The target is a stress-response A/B barrel domain-containing protein from Hyphomicrobiales: MQHMAVFNLRYAPESSEEASFIKTIEYLGTLQGVKNYKVWRQTGAQADFAFAISMEFETVADFRSYMLNEDHLNFAYDKWYPHIRNSMDINLEEMTDKEVGRP

The starting binder is a nanobody (VHH): QVQLQESGGGLVQAGGSLRLSCAASGQIFRLLTVGWFRQAPGKEREFVALISGFPGSTYYADSVQGRFTISRDNAETTVYLQMNSLKPEDTAVYYCAASAYRYTTRPEDYAYWGQGTQVTVSS

Co-folded model of the target and the binder:
Amino acid sequence: MQHMAVFNLRYAPESSEEASFIKTIEYLGTLQGVKNYKVWRQTGAQADFAFAISMEFETVADFRSYMLNEDHLNFAYDKWYPHIRNSMDINLEEMTDKEVGRP
Amino acid sequence: QVQLQESGGGLVQAGGSLRLSCAASGQIFRLLTVGWFRQAPGKEREFVALISGFPGSTYYADSVQGRFTISRDNAETTVYLQMNSLKPEDTAVYYCAASAYRYTTRPEDYAYWGQGTQVTVSS
């Protein structure tokens, strides 16, 4: 499954605080079960969020374990929430070939 | 692993007050969002109130806003629901639950649930 968070920071664009935060969130990619971790900058002109992170988990159970992991929870409260102006979690399961009508 | 136990339910006359407690075991409880939900007979479970982990932000259902107050003790092992100005419509089984999401009113986002405590408000 795919887990994404789209977010805006409390800091001015291109500020040192922005750069520091982007470096700090690399930590999330090191957590148990996280695969294909990426940090994204929004390039769309009419988008509500300037940044995203994305990661993959082999199972929904692996994602739930990540969410409930103490290192993740501590990071979220110590290093994530104080810097976020607003955010949205996006959790996706790939639709099957049958579901989308592929032979 | 987190285990939750509600207490403080009972019978009270309309206009009265009760305080519910949600006692927890497990080190991560202080980091979890705690929500109260209620279910009246023949109805779906509905969101009542939540308090996030640190810094402890609160959110209330419209039906209880101004009458109910959720709080967390400094030891971070117990969450309270102070229920004032109770109405017969508040009669339900009240459940506490815990979630890794900072803000959610959806029951499916809560990973841990208590067994429930009955609150009955007589007219």

The site is a largely helical face of the target. At the outset, the binder's CDR1 rests on Glu70 and Leu73, its CDR2 meets Tyr77, and its CDR3 covers Met67, Leu68 and Tyr81 and reaches Asn91 on a strand. Numbering runs sequentially along each chain, without an antibody scheme, and substitutions are always in the binder. All structures and outcomes come from a structure prediction model, so real binding may differ.

The first candidate is Phe54→Trp/Tyr101→Phe. Its predicted grip on the target is looser than before. In the starting design, Phe54 in CDR2 only grazes the target's Tyr77, while Tyr101 in CDR3 lies against Met67 and hydrogen-bonds to Asn91. The candidate adds bulk at one position and removes a hydroxyl at the other, but it has no reliable pose to show which matters.

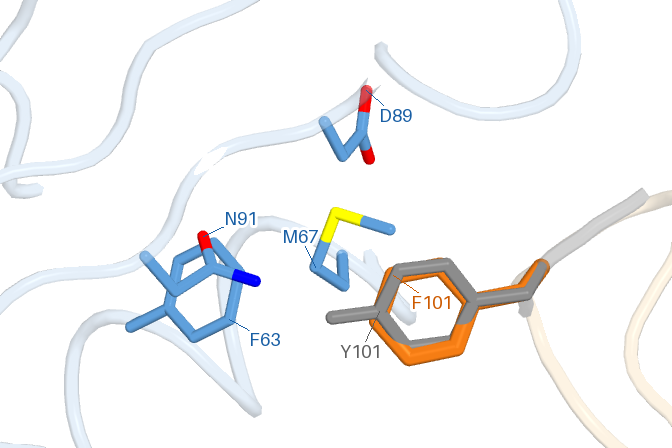
Tyr101→Phe, laid onto the earlier pose near target Phe63, Met67 and Asn91, with the old side chain gray, the new one orange and target residues blue. Here and below, any dashes link polar atoms that lie close in one sampled model; the description keeps to bonds found in a majority of the models.

Against the starting design, Phe54→Ser wins on predicted affinity. Serine brushes the target's Tyr77 just as lightly as phenylalanine does, so the contacts do not explain the gain. Possibly a large hydrophobic ring with so little to lie against is a liability. This becomes the working design.

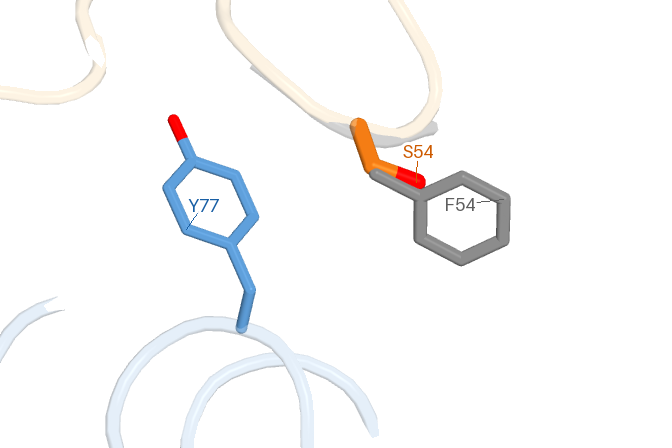
Phe54→Ser beside target Tyr77.

Next comes Ser52→Gln/Gly53→Ser/Ser54→Tyr/Tyr101→Phe, which is expected to bind more strongly than the working design. Tyr54 now spreads across the target's Tyr77, Tyr81 and Pro82, whose rings suit an aromatic partner. Phe101 gives up the hydrogen bond to Asn91 but adds Phe63 to its contact with Met67, settling among nonpolar side chains. The binder's Leu31 also gains contact with Asn74 and Tyr77.

There are costs. Gln52 has no steady partner, and position 53 trades its backbone hydrogen bond to the target's Tyr77 for a glancing touch. The binder's Arg30 loses a salt bridge to Glu70, and its Tyr112 leaves Leu68. Broader packing plausibly outweighs these losses, though no single substitution can take the credit. All four are carried forward.

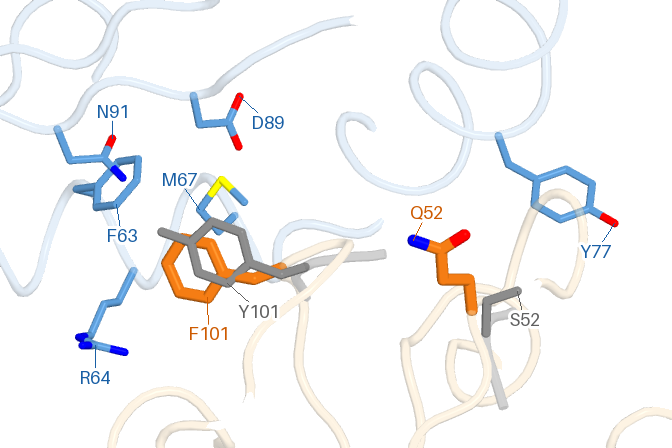
Tyr101→Phe and Ser52→Gln, with target Phe63, Met67, Tyr77 and Asn91.

With Ser53→Pro/Tyr54→Phe, the modelled grip loosens. Pro53 sits more fully against the target's Tyr77, but Phe54 keeps only Tyr77 and lets go of Tyr81 and Pro82. Either the missing hydroxyl or proline's constraint on the backbone could account for the ring's shorter reach. The working design stays.

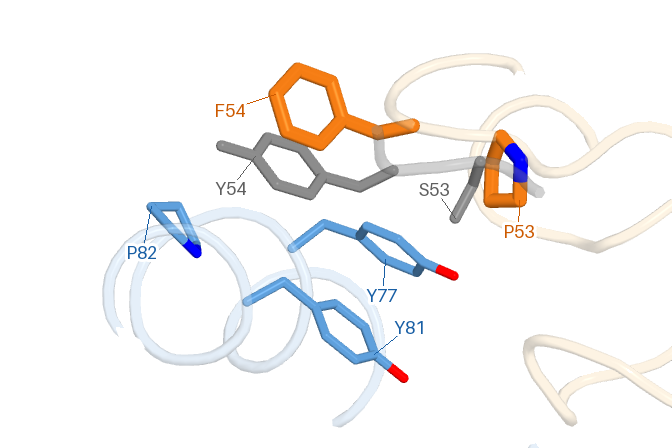
Tyr54→Phe and Ser53→Pro near target Tyr77, Tyr81 and Pro82.

For Gln27→Asn/Ile28→Val/Leu31→Tyr/Arg102→Thr, the computed grip is far looser than before. In the working design, Gln27 skims the target's Glu70, Ile28 rests on Glu70 and Leu73, Leu31 fits against Leu73, Asn74 and Tyr77, and Arg102 lies on Tyr81. No dependable pose emerges for the candidate. Tyrosine may crowd the space that leucine fills, although the shortened side chains could also contribute.

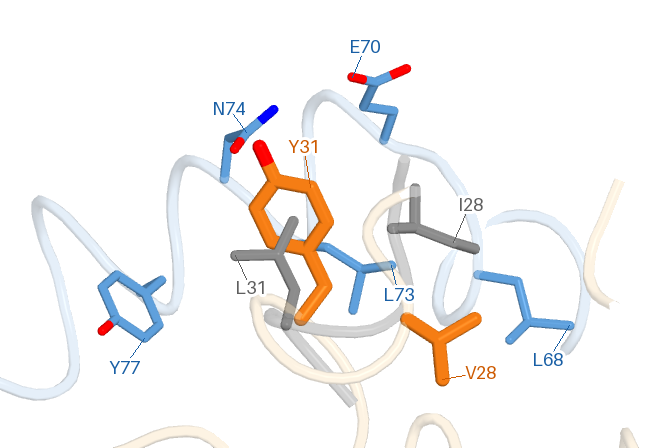
Leu31→Tyr and Ile28→Val, laid onto the earlier pose near target Glu70, Leu73, Asn74 and Tyr77.

Against the working design, Ile28→Thr/Arg102→Tyr comes out ahead on predicted affinity. Thr28 in CDR1 keeps isoleucine's contacts with the target's Glu70 and Leu73, and its hydroxyl and methyl make a reasonable match for that mixed polar and nonpolar patch. Tyr102 in CDR3 stays on the target's Tyr81, now ring against ring, and the binder's Tyr112 returns to Leu68. Both substitutions join the working design, their separate contributions unknown.

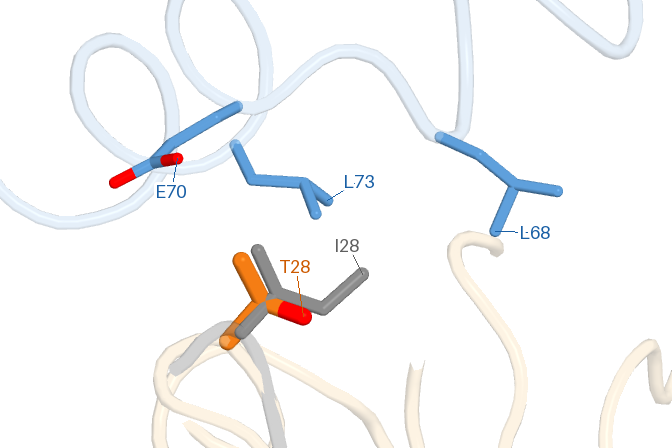
Ile28→Thr beside target Leu68, Glu70 and Leu73.

Now consider Leu31→Glu/Ala111→Val. This binder is predicted to bind much more weakly than the working design, and it cannot be placed with confidence. Glutamate would bring a charge against the target's Leu73 and Tyr77, where leucine offers hydrocarbon. Valine would add branching where Ala111, in CDR3, already meets the target's Leu68. Either could be costly.

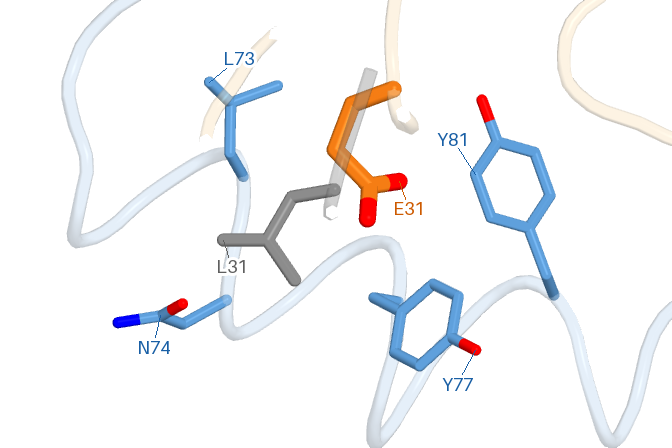
Leu31→Glu near target Leu73, Asn74 and Tyr77.

The predicted grip of Leu31→Ile/Tyr54→Phe/Ser57→Phe/Tyr102→Gly loosens sharply, and the pose is uncertain. Ser57 in CDR2 has no steady contact to lose, but the other positions all meet the target's Tyr77 or Tyr81. Glycine removes the ring that lies on Tyr81, isoleucine shifts the branch point at 31, and position 54 loses its hydroxyl. The blame cannot be divided among them.

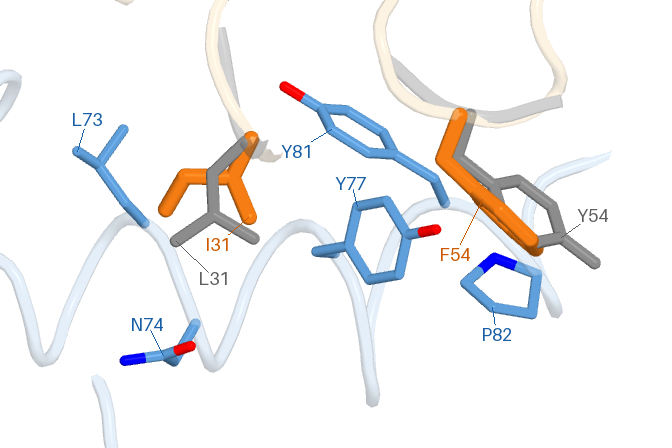
Tyr54→Phe and Leu31→Ile, laid onto the earlier pose near target Leu73, Tyr77, Tyr81 and Pro82.

Tyr54→Arg/Phe101→Tyr has a modelled grip far looser than the working design's. Arg54 stays on the target's Tyr77, hydrogen-bonds to Asn74 and forms a salt bridge with Asp78, but abandons Tyr81 and Pro82. Tyr101 keeps Met67 and loses Phe63.

The whole pose shifts. The binder's Leu31 moves from Tyr77 toward Glu70, its Thr33 and Tyr102 pick up Tyr77, and its Thr28 and Ala100 lose Leu73 and Leu68 respectively. Exposed polar bonds must compete with water, which may be why they fail to repay the lost packing.

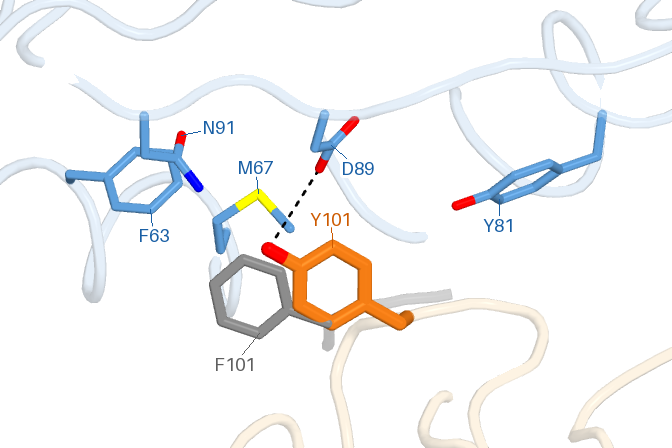
Phe101→Tyr near target Phe63, Met67 and Asn91.

Compared with the working design, Ser53→Arg/Tyr102→Asp loses heavily on predicted affinity. Ser53 by this stage rests on the target's Tyr77, whereas Arg53 reaches to Tyr81. Both new side chains touch Tyr81 and hydrogen-bond to it, while the binder's Tyr54 slips off Pro82. Charged groups appear to be a poor exchange for ring packing here, even when they find a bonding partner.

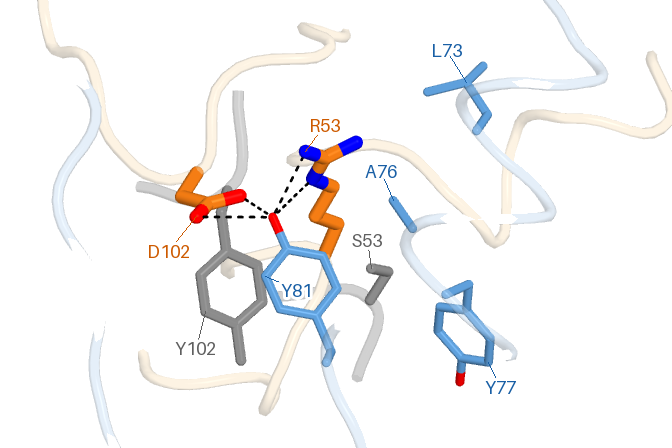
Ser53→Arg and Tyr102→Asp near target Tyr77 and Tyr81.

The next candidate, Tyr102→Val, is expected to bind more weakly than the working design. Valine still touches the target's Tyr81, but the binder's Ser53 loses its hold on Tyr77. This lone substitution shows that the model prefers tyrosine at 102 to a small hydrophobic residue, probably because the broad ring covers Tyr81 better and helps to seat CDR2.

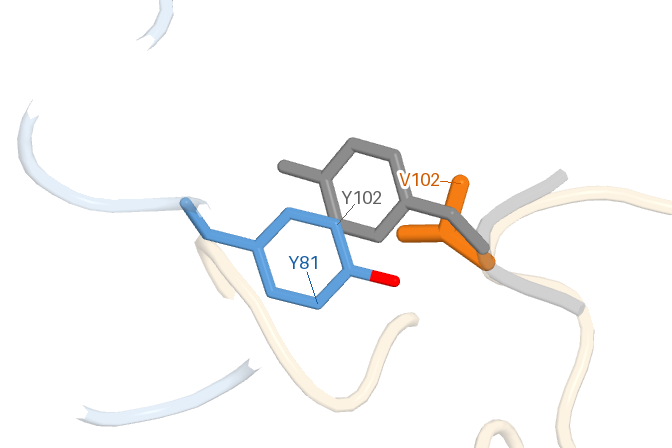
Tyr102→Val beside target Tyr81.

With Arg30→Tyr/Ser53→Thr, the computed grip slackens greatly. Arg30 in CDR1 only skims the target's Asn74 and Tyr77, and threonine adds just a methyl where Ser53 meets Tyr77. The candidate has no trustworthy pose, and these modest starting contacts leave the size of the loss unexplained.

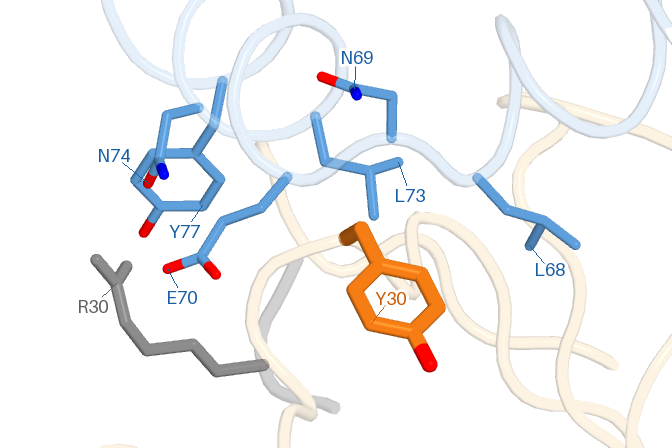
Arg30→Tyr, laid onto the earlier pose near target Glu70, Asn74 and Tyr77.

The hold predicted for Tyr54→Asp/Phe101→Trp is much looser than before, with no settled pose. Aspartate is too short to replace the ring spanning the target's Tyr77, Tyr81 and Pro82, and its charge may be unwelcome near Asp78. Tryptophan, meanwhile, needs more room than phenylalanine beside the target's Phe63 and Met67.

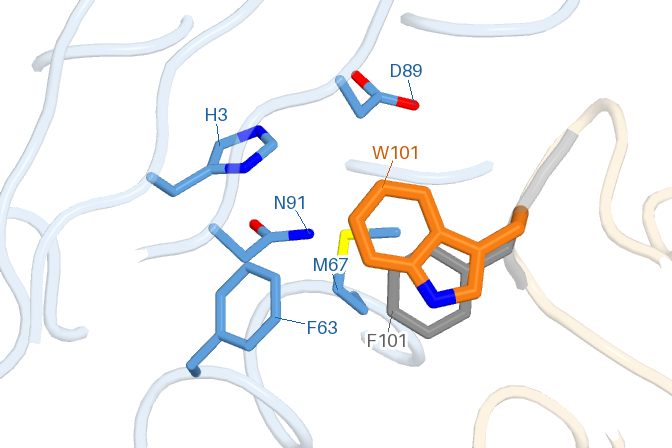
Phe101→Trp near target Phe63, Met67, Asp89 and Asn91.

Against the working design, Leu31→Lys/Ser53→Tyr/Tyr102→Arg/Tyr112→Lys falls far behind on predicted affinity. Positive charges replace the side chains lying on the target's Leu73, Tyr81 and Leu68, and a large ring replaces the serine beside Tyr77. The model finds no convincing placement. Burying charge on such surfaces is a plausible cause, though none of these changes is tested alone.

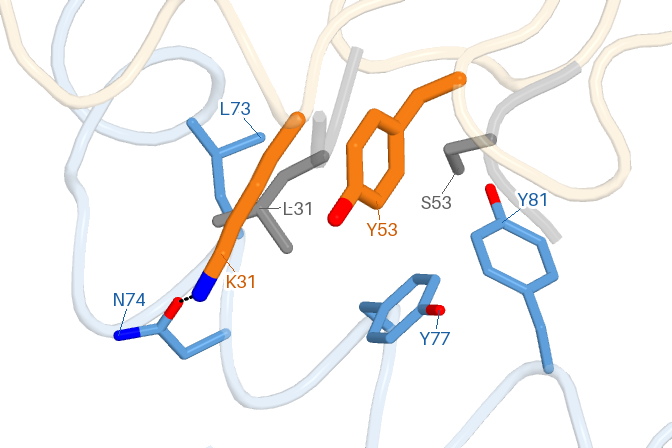
Leu31→Lys and Ser53→Tyr near target Leu73, Tyr77 and Tyr81.

Take Tyr54→Trp/Ala100→Ile. This binder is computed to bind far more weakly than the working design, and its position is unresolved. Both substitutions enlarge side chains already in contact: Tyr54 with the target's Tyr77, Tyr81 and Pro82, and Ala100, in CDR3, with Met67 and Leu68. Extra hydrophobic bulk helps only where there is room, and here there may be little.

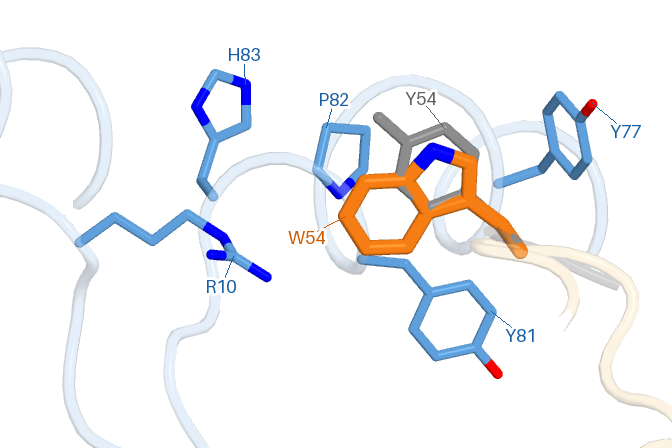
Tyr54→Trp, laid onto the earlier pose near target Tyr77, Tyr81 and Pro82.

The expected grip of Ser53→Asn/Phe101→Trp loosens markedly. Asn53 only brushes the target's Tyr77 and Tyr81, giving up serine's closer fit on Tyr77. Trp101 retains Phe63 and Met67 and extends to Asp89 and Asn91 on the target's strand. Those added neighbours are polar and may offer a large ring little reward, so touching more residues need not mean a better fit.

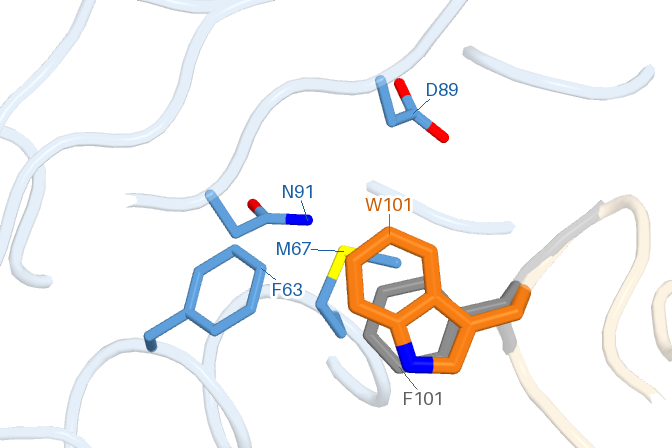
Phe101→Trp among target Phe63, Met67, Asp89 and Asn91.

For Tyr54→Arg/Tyr102→Arg, the modelled grip is far looser than before. Arg54 again lies on the target's Tyr77 and pairs with Asp78 at the expense of Tyr81 and Pro82, while Arg102 stays on Tyr81. The binder's Thr28 gains hydrogen bonds to Glu70, and the backbone of Leu31 bonds to Tyr77. However, Thr28 loses Leu73 and the binder's Phe101 loses Phe63. Once more, polar gains seem not to cover nonpolar losses.

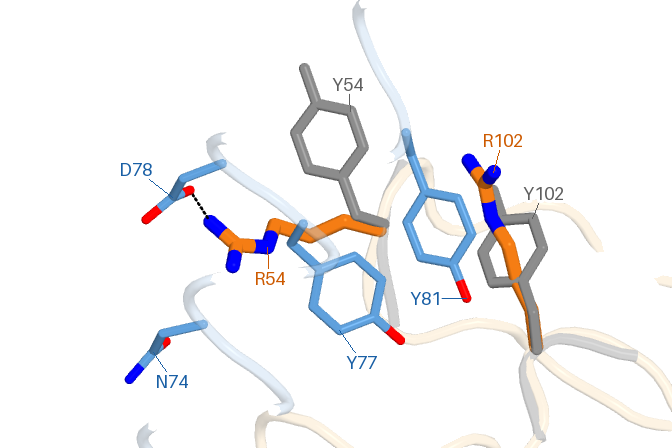
Tyr54→Arg and Tyr102→Arg near target Tyr77, Asp78 and Tyr81, with the old binder laid onto the new pose.

Set against the working design, Thr28→Ser/Tyr54→Phe/Ala100→Ser/Tyr102→Lys loses badly on predicted affinity and has no firm pose. Position 28 sheds a methyl near the target's Leu73, and position 100 becomes polar against Met67 and Leu68. Both tyrosines that meet the target's Tyr81 are also replaced. The loss may be the sum of several poorer fits.

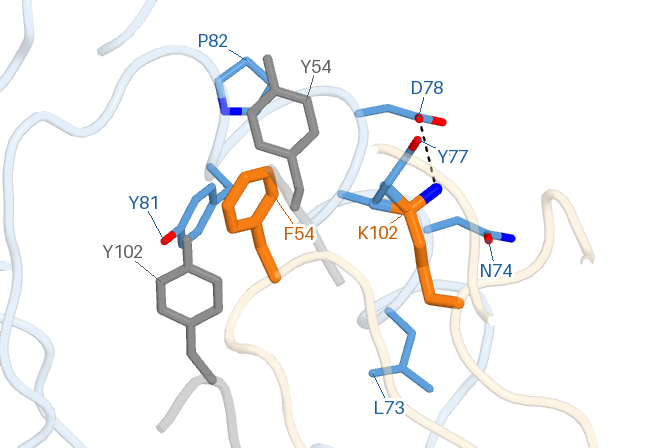
Tyr54→Phe and Tyr102→Lys near target Tyr77, Tyr81 and Pro82.

The best design overall is therefore the standing working design, which differs from the start by Ile28→Thr/Ser52→Gln/Gly53→Ser/Phe54→Tyr/Tyr101→Phe/Arg102→Tyr. It is predicted to bind far more strongly than the starting nanobody, with moderate confidence in the modelled interface.

Its sequence is: QVQLQESGGGLVQAGGSLRLSCAASGQTFRLLTVGWFRQAPGKEREFVALIQSYPGSTYYADSVQGRFTISRDNAETTVYLQMNSLKPEDTAVYYCAASAFYYTTRPEDYAYWGQGTQVTVSS

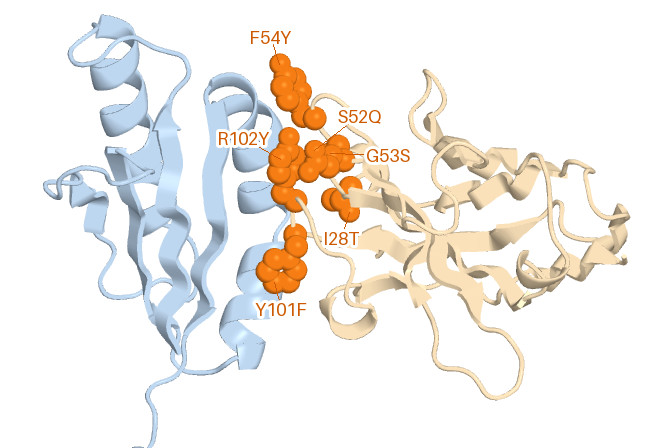
The final complex, with the target pale blue, the binder pale orange and the side chains that differ from the start as orange spheres.

For this target, the predictions favor close, uncharged packing along the helical face. Aromatic side chains carry much of it: binder Tyr54 across the target's Tyr77, Tyr81 and Pro82, Tyr102 on Tyr81, Phe101 against Phe63 and Met67, and Tyr112 on Leu68. Binder Leu31 and Leu32 supply aliphatic cover for the target's Leu73, with Leu31 extending to Asn74 and Tyr77. Small side chains complete the fit, with binder Thr28 at Glu70 and Leu73, Ser53 at Tyr77, Ala100 at Met67 and Leu68, and Ala111 at Leu68.

The predictions disfavor candidates that introduce charge at binder positions 31, 53, 54, 102 or 112, place tryptophan at 54 or 101, or enlarge the alanines at 100 and 111. Most of these lessons rest on combined substitutions, and the preference for tyrosine over valine at 102 is the most directly supported. Throughout, the modelled interface fares poorly when it gains a salt bridge or hydrogen bond at the expense of packing on the target's rings.